The starting design is a 66-residue minibinder that lays two helices against its target, riboflavin synthase. Every structure here is a prediction, and each verdict on binding is computed from it rather than measured.

Target sequence: MFTGIVRELGTLTAAPVDSGQGGVRLRIGHSAELGALLSPGASLGVSGVCLTILDTATRSEVESEVELSRETLARTRLGRLRQGDRVNLEPALRAGDALGGHWVQGHVDILATLLRRDDREAHSEFTVAIPRGMAAYVVEKGSVALDGVSLTVASCTLECFSVALIPHTLEVTTLGAARPGSRFHFEADVLAKYVERMLLVRGLIHIPDGEGKDR

Starting binder: GKKKEIEEVLQELYELVKELFKEEFELADDSGDPDDPGTEEFEEALIEAFAKIKRYVFARVKRNEQ

Both binder helices rest on the target helix that runs from Leu191 to Arg202. The first brings mostly hydrophobic side chains, with Glu8 and Glu12 forming salt bridges to target Arg202. The second sets Tyr56 among target Val139, Gly142, Leu191, Ala192 and Val195, where it also hydrogen-bonds to Asp189 and the Ser143 backbone.

With p.Leu20Val, the binder is predicted to grip the target less well than the starting design. Leu20, in the first helix, spans target Trp103 and Tyr194, whereas valine reaches only Trp103. The shorter side chain probably cannot bridge the two rings.

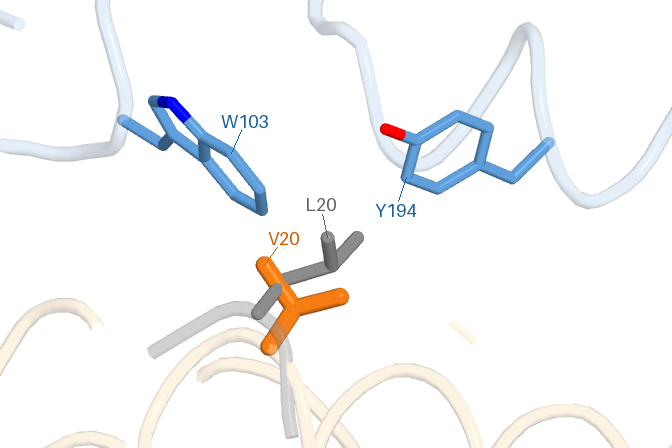
The p.Leu20Val site with target Trp103 and Tyr194, showing the old side chain in gray, the new in orange and target residues in blue. Only one of the repeated predictions is pictured each time, with dashes for its possible hydrogen bonds; the text goes by what most predictions agree on, which may be fewer bonds.

The substitution p.Leu13Tyr is predicted to reduce affinity sharply. Leu13, also in the first helix, nestles against target Tyr194, Val195 and Met198; with tyrosine, no reliable binding arrangement emerges. A long, rigid ring with a polar tip may not fit this hydrophobic site.

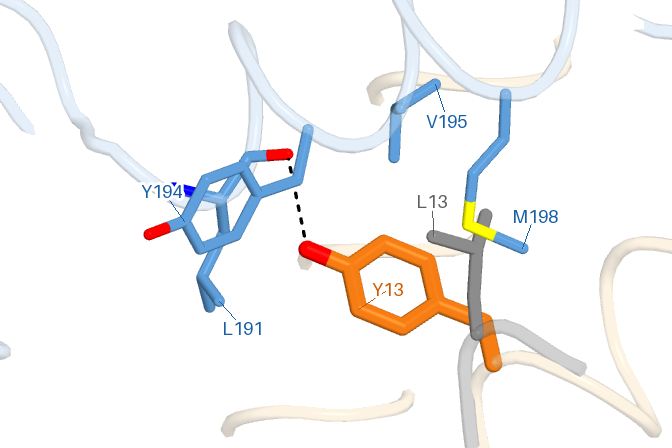
The p.Leu13Tyr site with target Leu191, Tyr194, Val195 and Met198.

The sequence containing p.Arg55Trp + p.Asn64Trp is expected to bind much more loosely. In the second helix, Arg55 lies against target Lys141, while Asn64 touches Ile205 and hydrogen-bonds to the His206 backbone. The variant cannot be placed with confidence, and either bulky indole could be responsible.

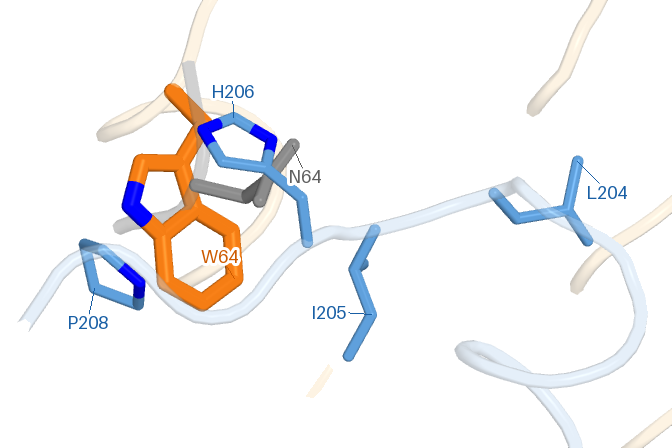
The p.Asn64Trp site with target Leu204, Ile205, His206 and Pro208.

The p.Glu5Lys + p.Gly38Gln variant binds far worse in the model. Lys5 keeps the glutamate's contact with target Leu204, Gln38 grazes target Gly96 where glycine had no stable partner, and binder Phe21 gains target Leu99. These contacts do not explain the decline, though a positive charge near target Arg202 or the loss of glycine's flexibility might.

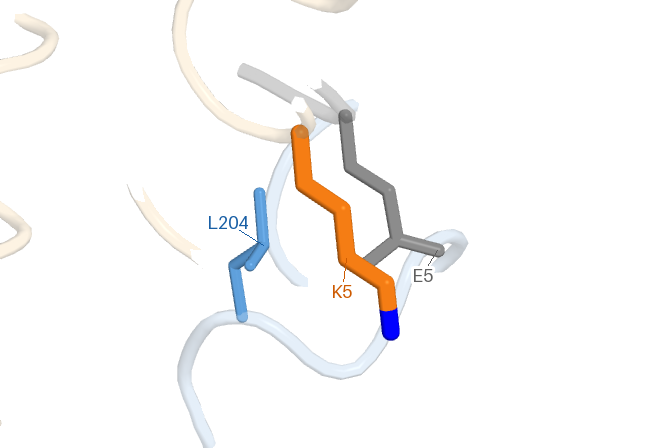
The p.Glu5Lys site with target Leu204.

The computed interface for p.Glu5Thr + p.Glu12Arg is much poorer than that of the best design so far, still the starting one. Glu5 touches target Leu204, and Glu12 lies on Met198 while pairing with Arg202. The variant finds no dependable placement. Repulsion between binder Arg12 and target Arg202 is plausible, but neither substitution is tested alone.

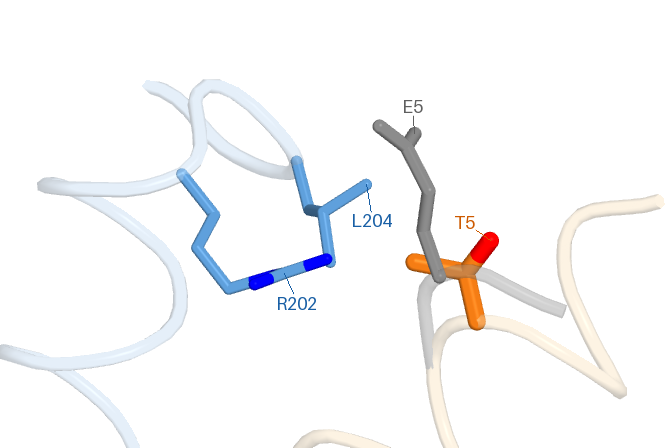
The p.Glu5Thr site with target Arg202 and Leu204.

With p.Tyr56Ile + p.Asn64Phe, the predicted grip is far weaker, and the binder's position becomes uncertain. Isoleucine lacks the ring and hydroxyl with which Tyr56 fills its pocket and bonds to target Ser143 and Asp189. That is a likely cause, although replacing Asn64 beside target His206 may contribute.

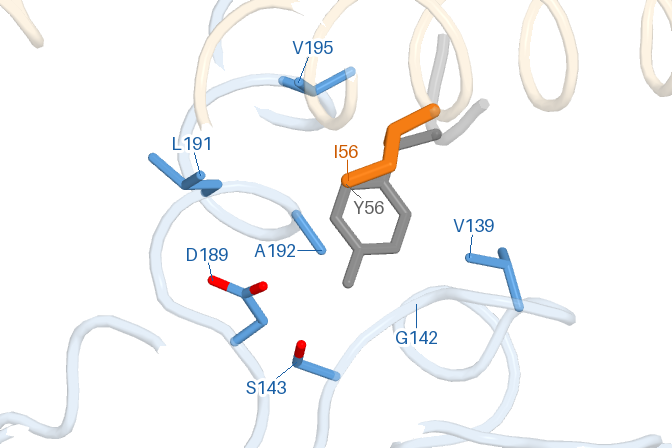
The p.Tyr56Ile site with target Val139, Gly142, Ser143, Asp189, Leu191, Ala192 and Val195.

The pair p.Phe21Tyr + p.Arg60Met is predicted to enhance affinity. Tyr21 rests on target Trp103 as phenylalanine did. In the second helix, Arg60 had a salt bridge to target Glu196 and touched Leu199 and Ile205; methionine instead lies across Ala192, Val195, Glu196 and Leu199. Binder Ile53 also gains target Val195. Hydrophobic packing may outweigh the lost charge pair, but the credit cannot be divided. Both substitutions are carried forward.

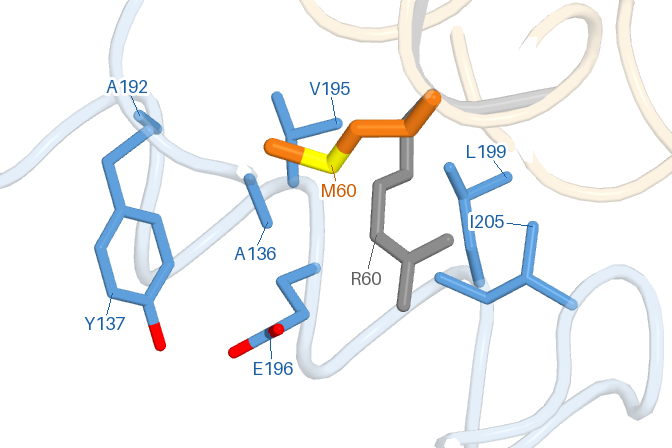
The p.Arg60Met site with target Ala136, Tyr137, Ala192, Val195, Glu196, Leu199 and Ile205.

The sequence containing p.Tyr21Asp is modelled as binding much more loosely than this new best design. Aspartate only brushes target Trp103, and binder Val17, Leu20 and Glu24 lose target Leu191, Tyr194 and Met1, respectively. An aromatic ring here seems to seat this whole stretch of the first helix, which a short, charged group cannot do.

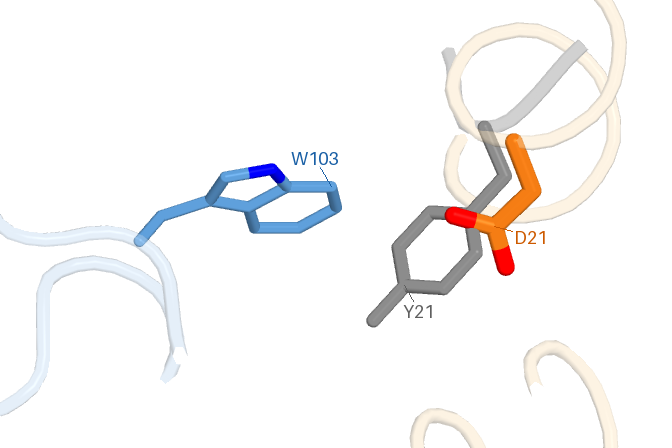
The p.Tyr21Asp site with target Trp103, the old binder overlaid on the new pose.

The p.Phe25Leu + p.Ile53Phe variant is predicted to bind far worse. Phe25, ending the first helix, reaches target Met1, Leu93 and Leu99, while leucine holds none of them consistently. Phe53, in the second helix, keeps isoleucine's partners, target Leu191 and Val195. The visible loss is at position 25, though crowding at 53 remains possible.

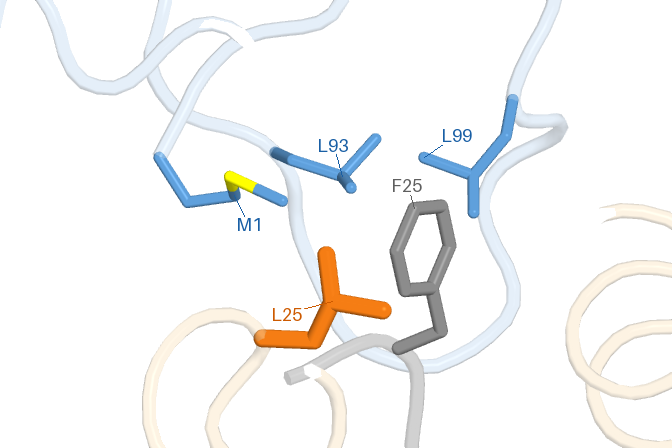
The p.Phe25Leu site with target Met1, Leu93 and Leu99.

The modelled interface for p.Val9His + p.Leu13Thr falls well below that of the best design so far. Val9 and Leu13 together cover target Tyr194, Val195, Met198, Leu199 and Arg202; neither polar replacement makes lasting contact. The binder shifts, losing both salt bridges to target Arg202 and its contact with Leu204, which suggests that hydrophobic packing holds the charged pairs in register.

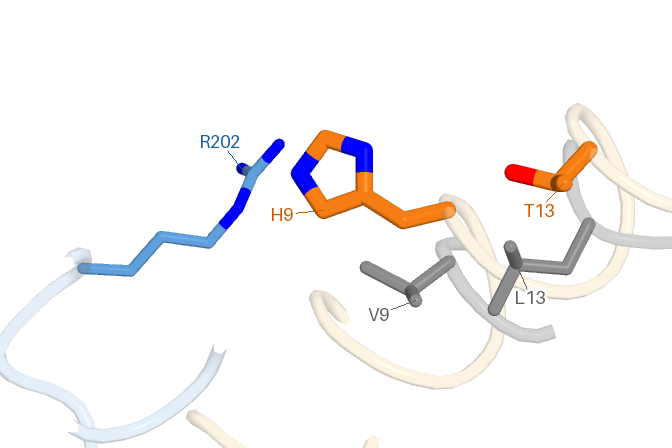
The p.Val9His + p.Leu13Thr sites with target Arg202, the old binder overlaid on the new pose.

With p.Glu24Val + p.Tyr56Lys, the binder is expected to grip far less well, and no trustworthy arrangement appears. Glu24, late in the first helix, had touched target Met1 and Trp103. Lysine at 56 could in principle pair with target Asp189, but would put a charge in a largely nonpolar pocket. Either change may matter.

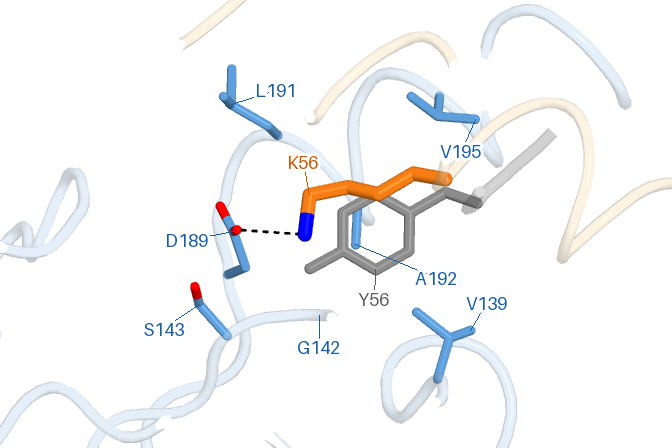
The p.Tyr56Lys site with target Val139, Gly142, Ser143, Asp189, Leu191, Ala192 and Val195.

The substitution p.Asn64Tyr is predicted to raise affinity. At the end of the second helix, tyrosine keeps target Ile205, adds Ala136, Ile207 and Pro208, and hydrogen-bonds to Glu211, while its backbone bonds to that of His206. Binder Gln66 gains target His206, although Ile53 loses Val195. A ring with a polar tip appears to suit this loop; the earlier tryptophan and phenylalanine came with other changes, so they offer no clean comparison. Tyr64 is carried forward.

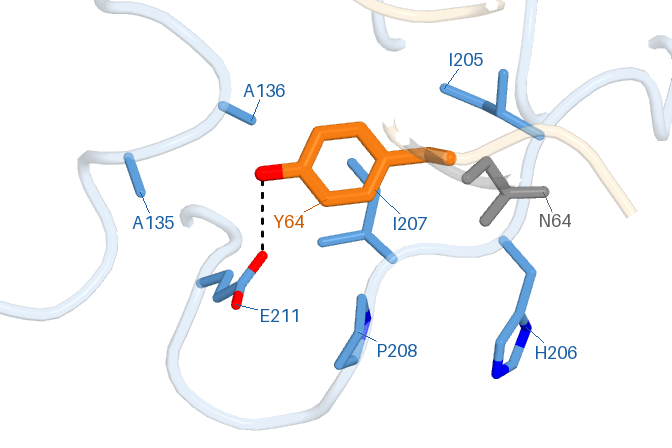
The p.Asn64Tyr site with target Ala135, Ala136, Ile205, His206, Ile207, Pro208 and Glu211.

The sequence containing p.Glu24Met + p.Ala49Asn is computed to bind more loosely than the Tyr64 design. Met24 keeps target Met1 but loses Trp103, and Asn49, in the second helix, presses on target Leu191, which alanine only skimmed. Binder Ala28 gains a backbone hydrogen bond to target Gly96, but Val17, Leu20 and Tyr21 lose target Leu191, Tyr194 and Trp103. The first helix seems less well seated.

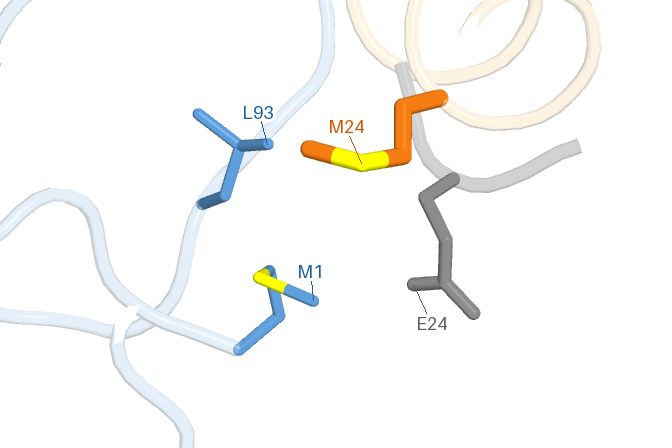
The p.Glu24Met site with target Met1 and Leu93, the old binder overlaid on the new pose.

The p.Glu5Asp variant is predicted to bind about as well. Aspartate, early in the first helix, preserves both the negative charge and the contact with target Leu204, so length seems to matter little. Glu5 stays.

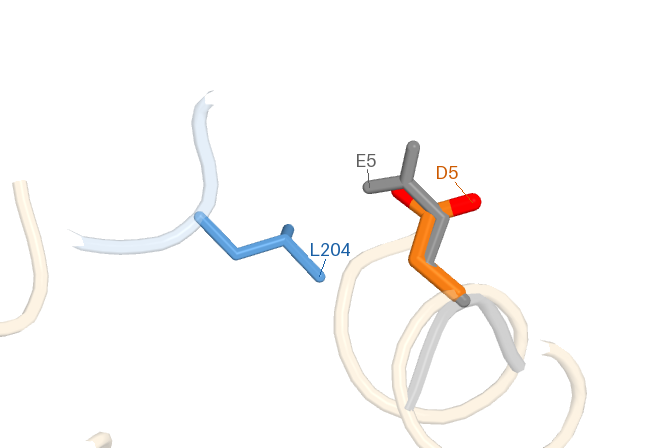
The p.Glu5Asp site with target Leu204.

The computed interface for p.Ala49Asn alone is poorer than that of the best design so far. Asparagine again meets target Leu191, and binder Val17 again loses it, while Ala45 loses target Leu99. The larger, polar side chain apparently disturbs its neighbours' packing, and may explain some of the decline when paired with Met24.

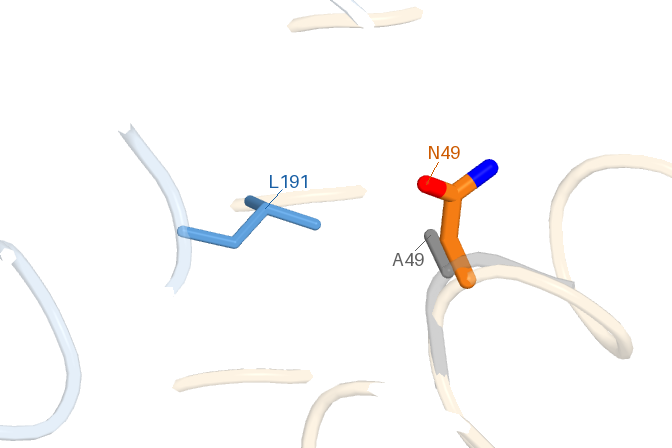
The p.Ala49Asn site with target Leu191.

With p.Ile6Val + p.Gly38Thr, the modelled grip weakens. Neither original residue has a stable target partner; Val6 merely grazes target Leu204, and Thr38 stays clear. Binder Met60 and Arg63 gain target Tyr137 and Ala136, but Leu16 loses Tyr194, and hydrogen bonds to the target backbone at Ala135 and His206 disappear. The effect is probably indirect, through the binder's own shape.

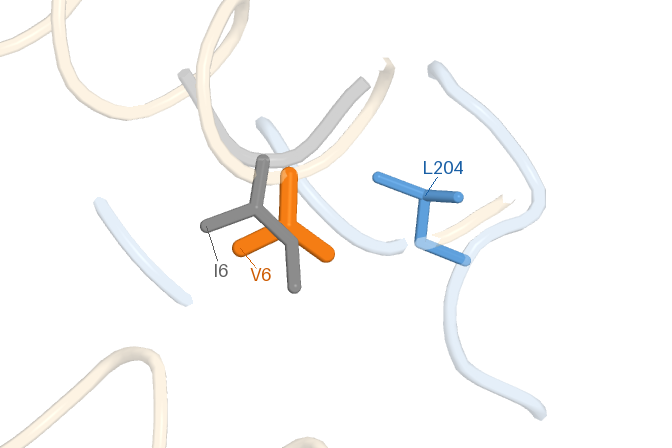
The p.Ile6Val site with target Leu204.

The substitution p.Lys52Arg is predicted to leave affinity about unchanged. In the second helix, arginine keeps the salt bridge to target Asp189 and trades a hydrogen bond to Ser143 for packing against Leu191. Either positive side chain appears to serve, and Lys52 stays.

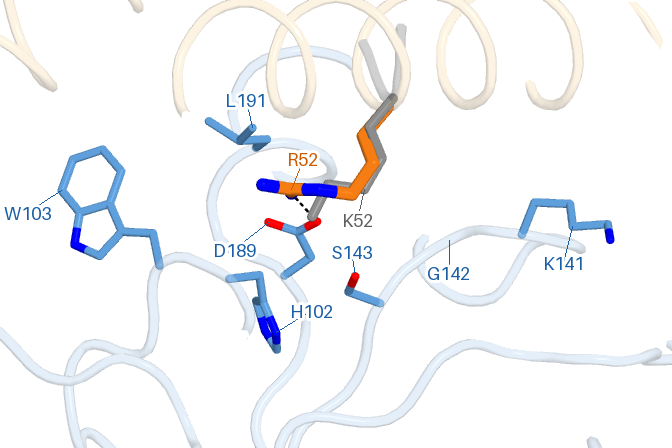
The p.Lys52Arg site with target His102, Trp103, Lys141, Gly142, Ser143, Asp189 and Leu191.

The sequence containing p.Glu24Asp + p.Tyr56Phe is expected to bind much more loosely. Asp24 loses target Met1 but hydrogen-bonds to Trp103. Phe56 retains most of the pocket, exchanging target Gly142 for Tyr137, yet cannot hydrogen-bond to Ser143 or Asp189. Elsewhere the binder gains packing on target Gly96, Tyr137 and Val195, while Ala45, Ala59 and Arg63 lose target Leu99, Val139 and Ala135. The missing hydroxyl is the likeliest cause, though it is not isolated.

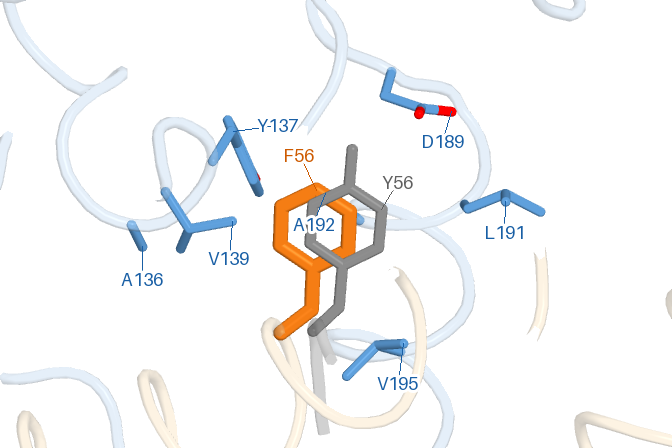
The p.Tyr56Phe site with target Ala136, Tyr137, Val139, Asp189, Leu191, Ala192 and Val195.

The best design overall carries p.Phe21Tyr + p.Arg60Met + p.Asn64Tyr. It is predicted to bind far better than the starting design, with a confidently modelled interface.

Final binder: GKKKEIEEVLQELYELVKELYKEEFELADDSGDPDDPGTEEFEEALIEAFAKIKRYVFAMVKRYEQ

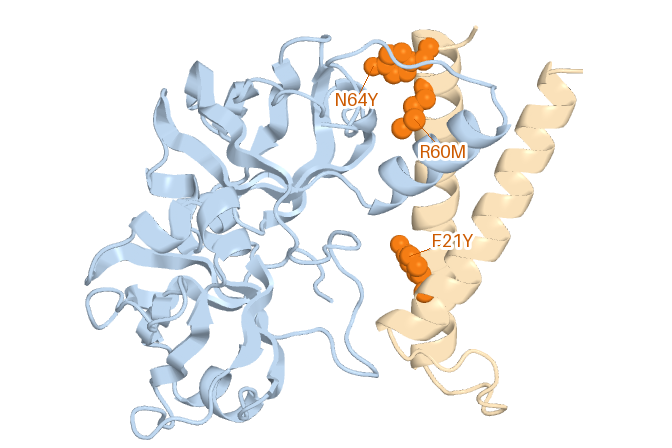
The final complex, with the target in pale blue, the binder in pale orange and the side chains that differ from the start as orange spheres.

For this target, the predictions favor hydrophobic cover of the Leu191 to Arg202 helix: binder Val9, Leu13, Val17 and Leu20 on one side, and Ile53, Val57, Met60 and Val61 on the other. They favor tyrosine at binder position 56, with ring and hydroxyl both engaged, tyrosine at 64 against the target's Ile205 to Glu211 loop, and aromatic rings at 21 and 25 facing target Trp103 and Leu93. Acidic residues at binder positions 8 and 12 complement target Arg202, either acid serves at 5, and lysine or arginine at 52 pairs with target Asp189.

The clearest things to avoid are a shorter side chain at binder position 20, a bulky ring at 13, a small acid at 21 and a larger polar group at 49. On evidence from paired substitutions only, the predictions also disfavor replacing Tyr56 or Gly38, making positions 9 and 13 polar, and bringing positive charge toward target Arg202.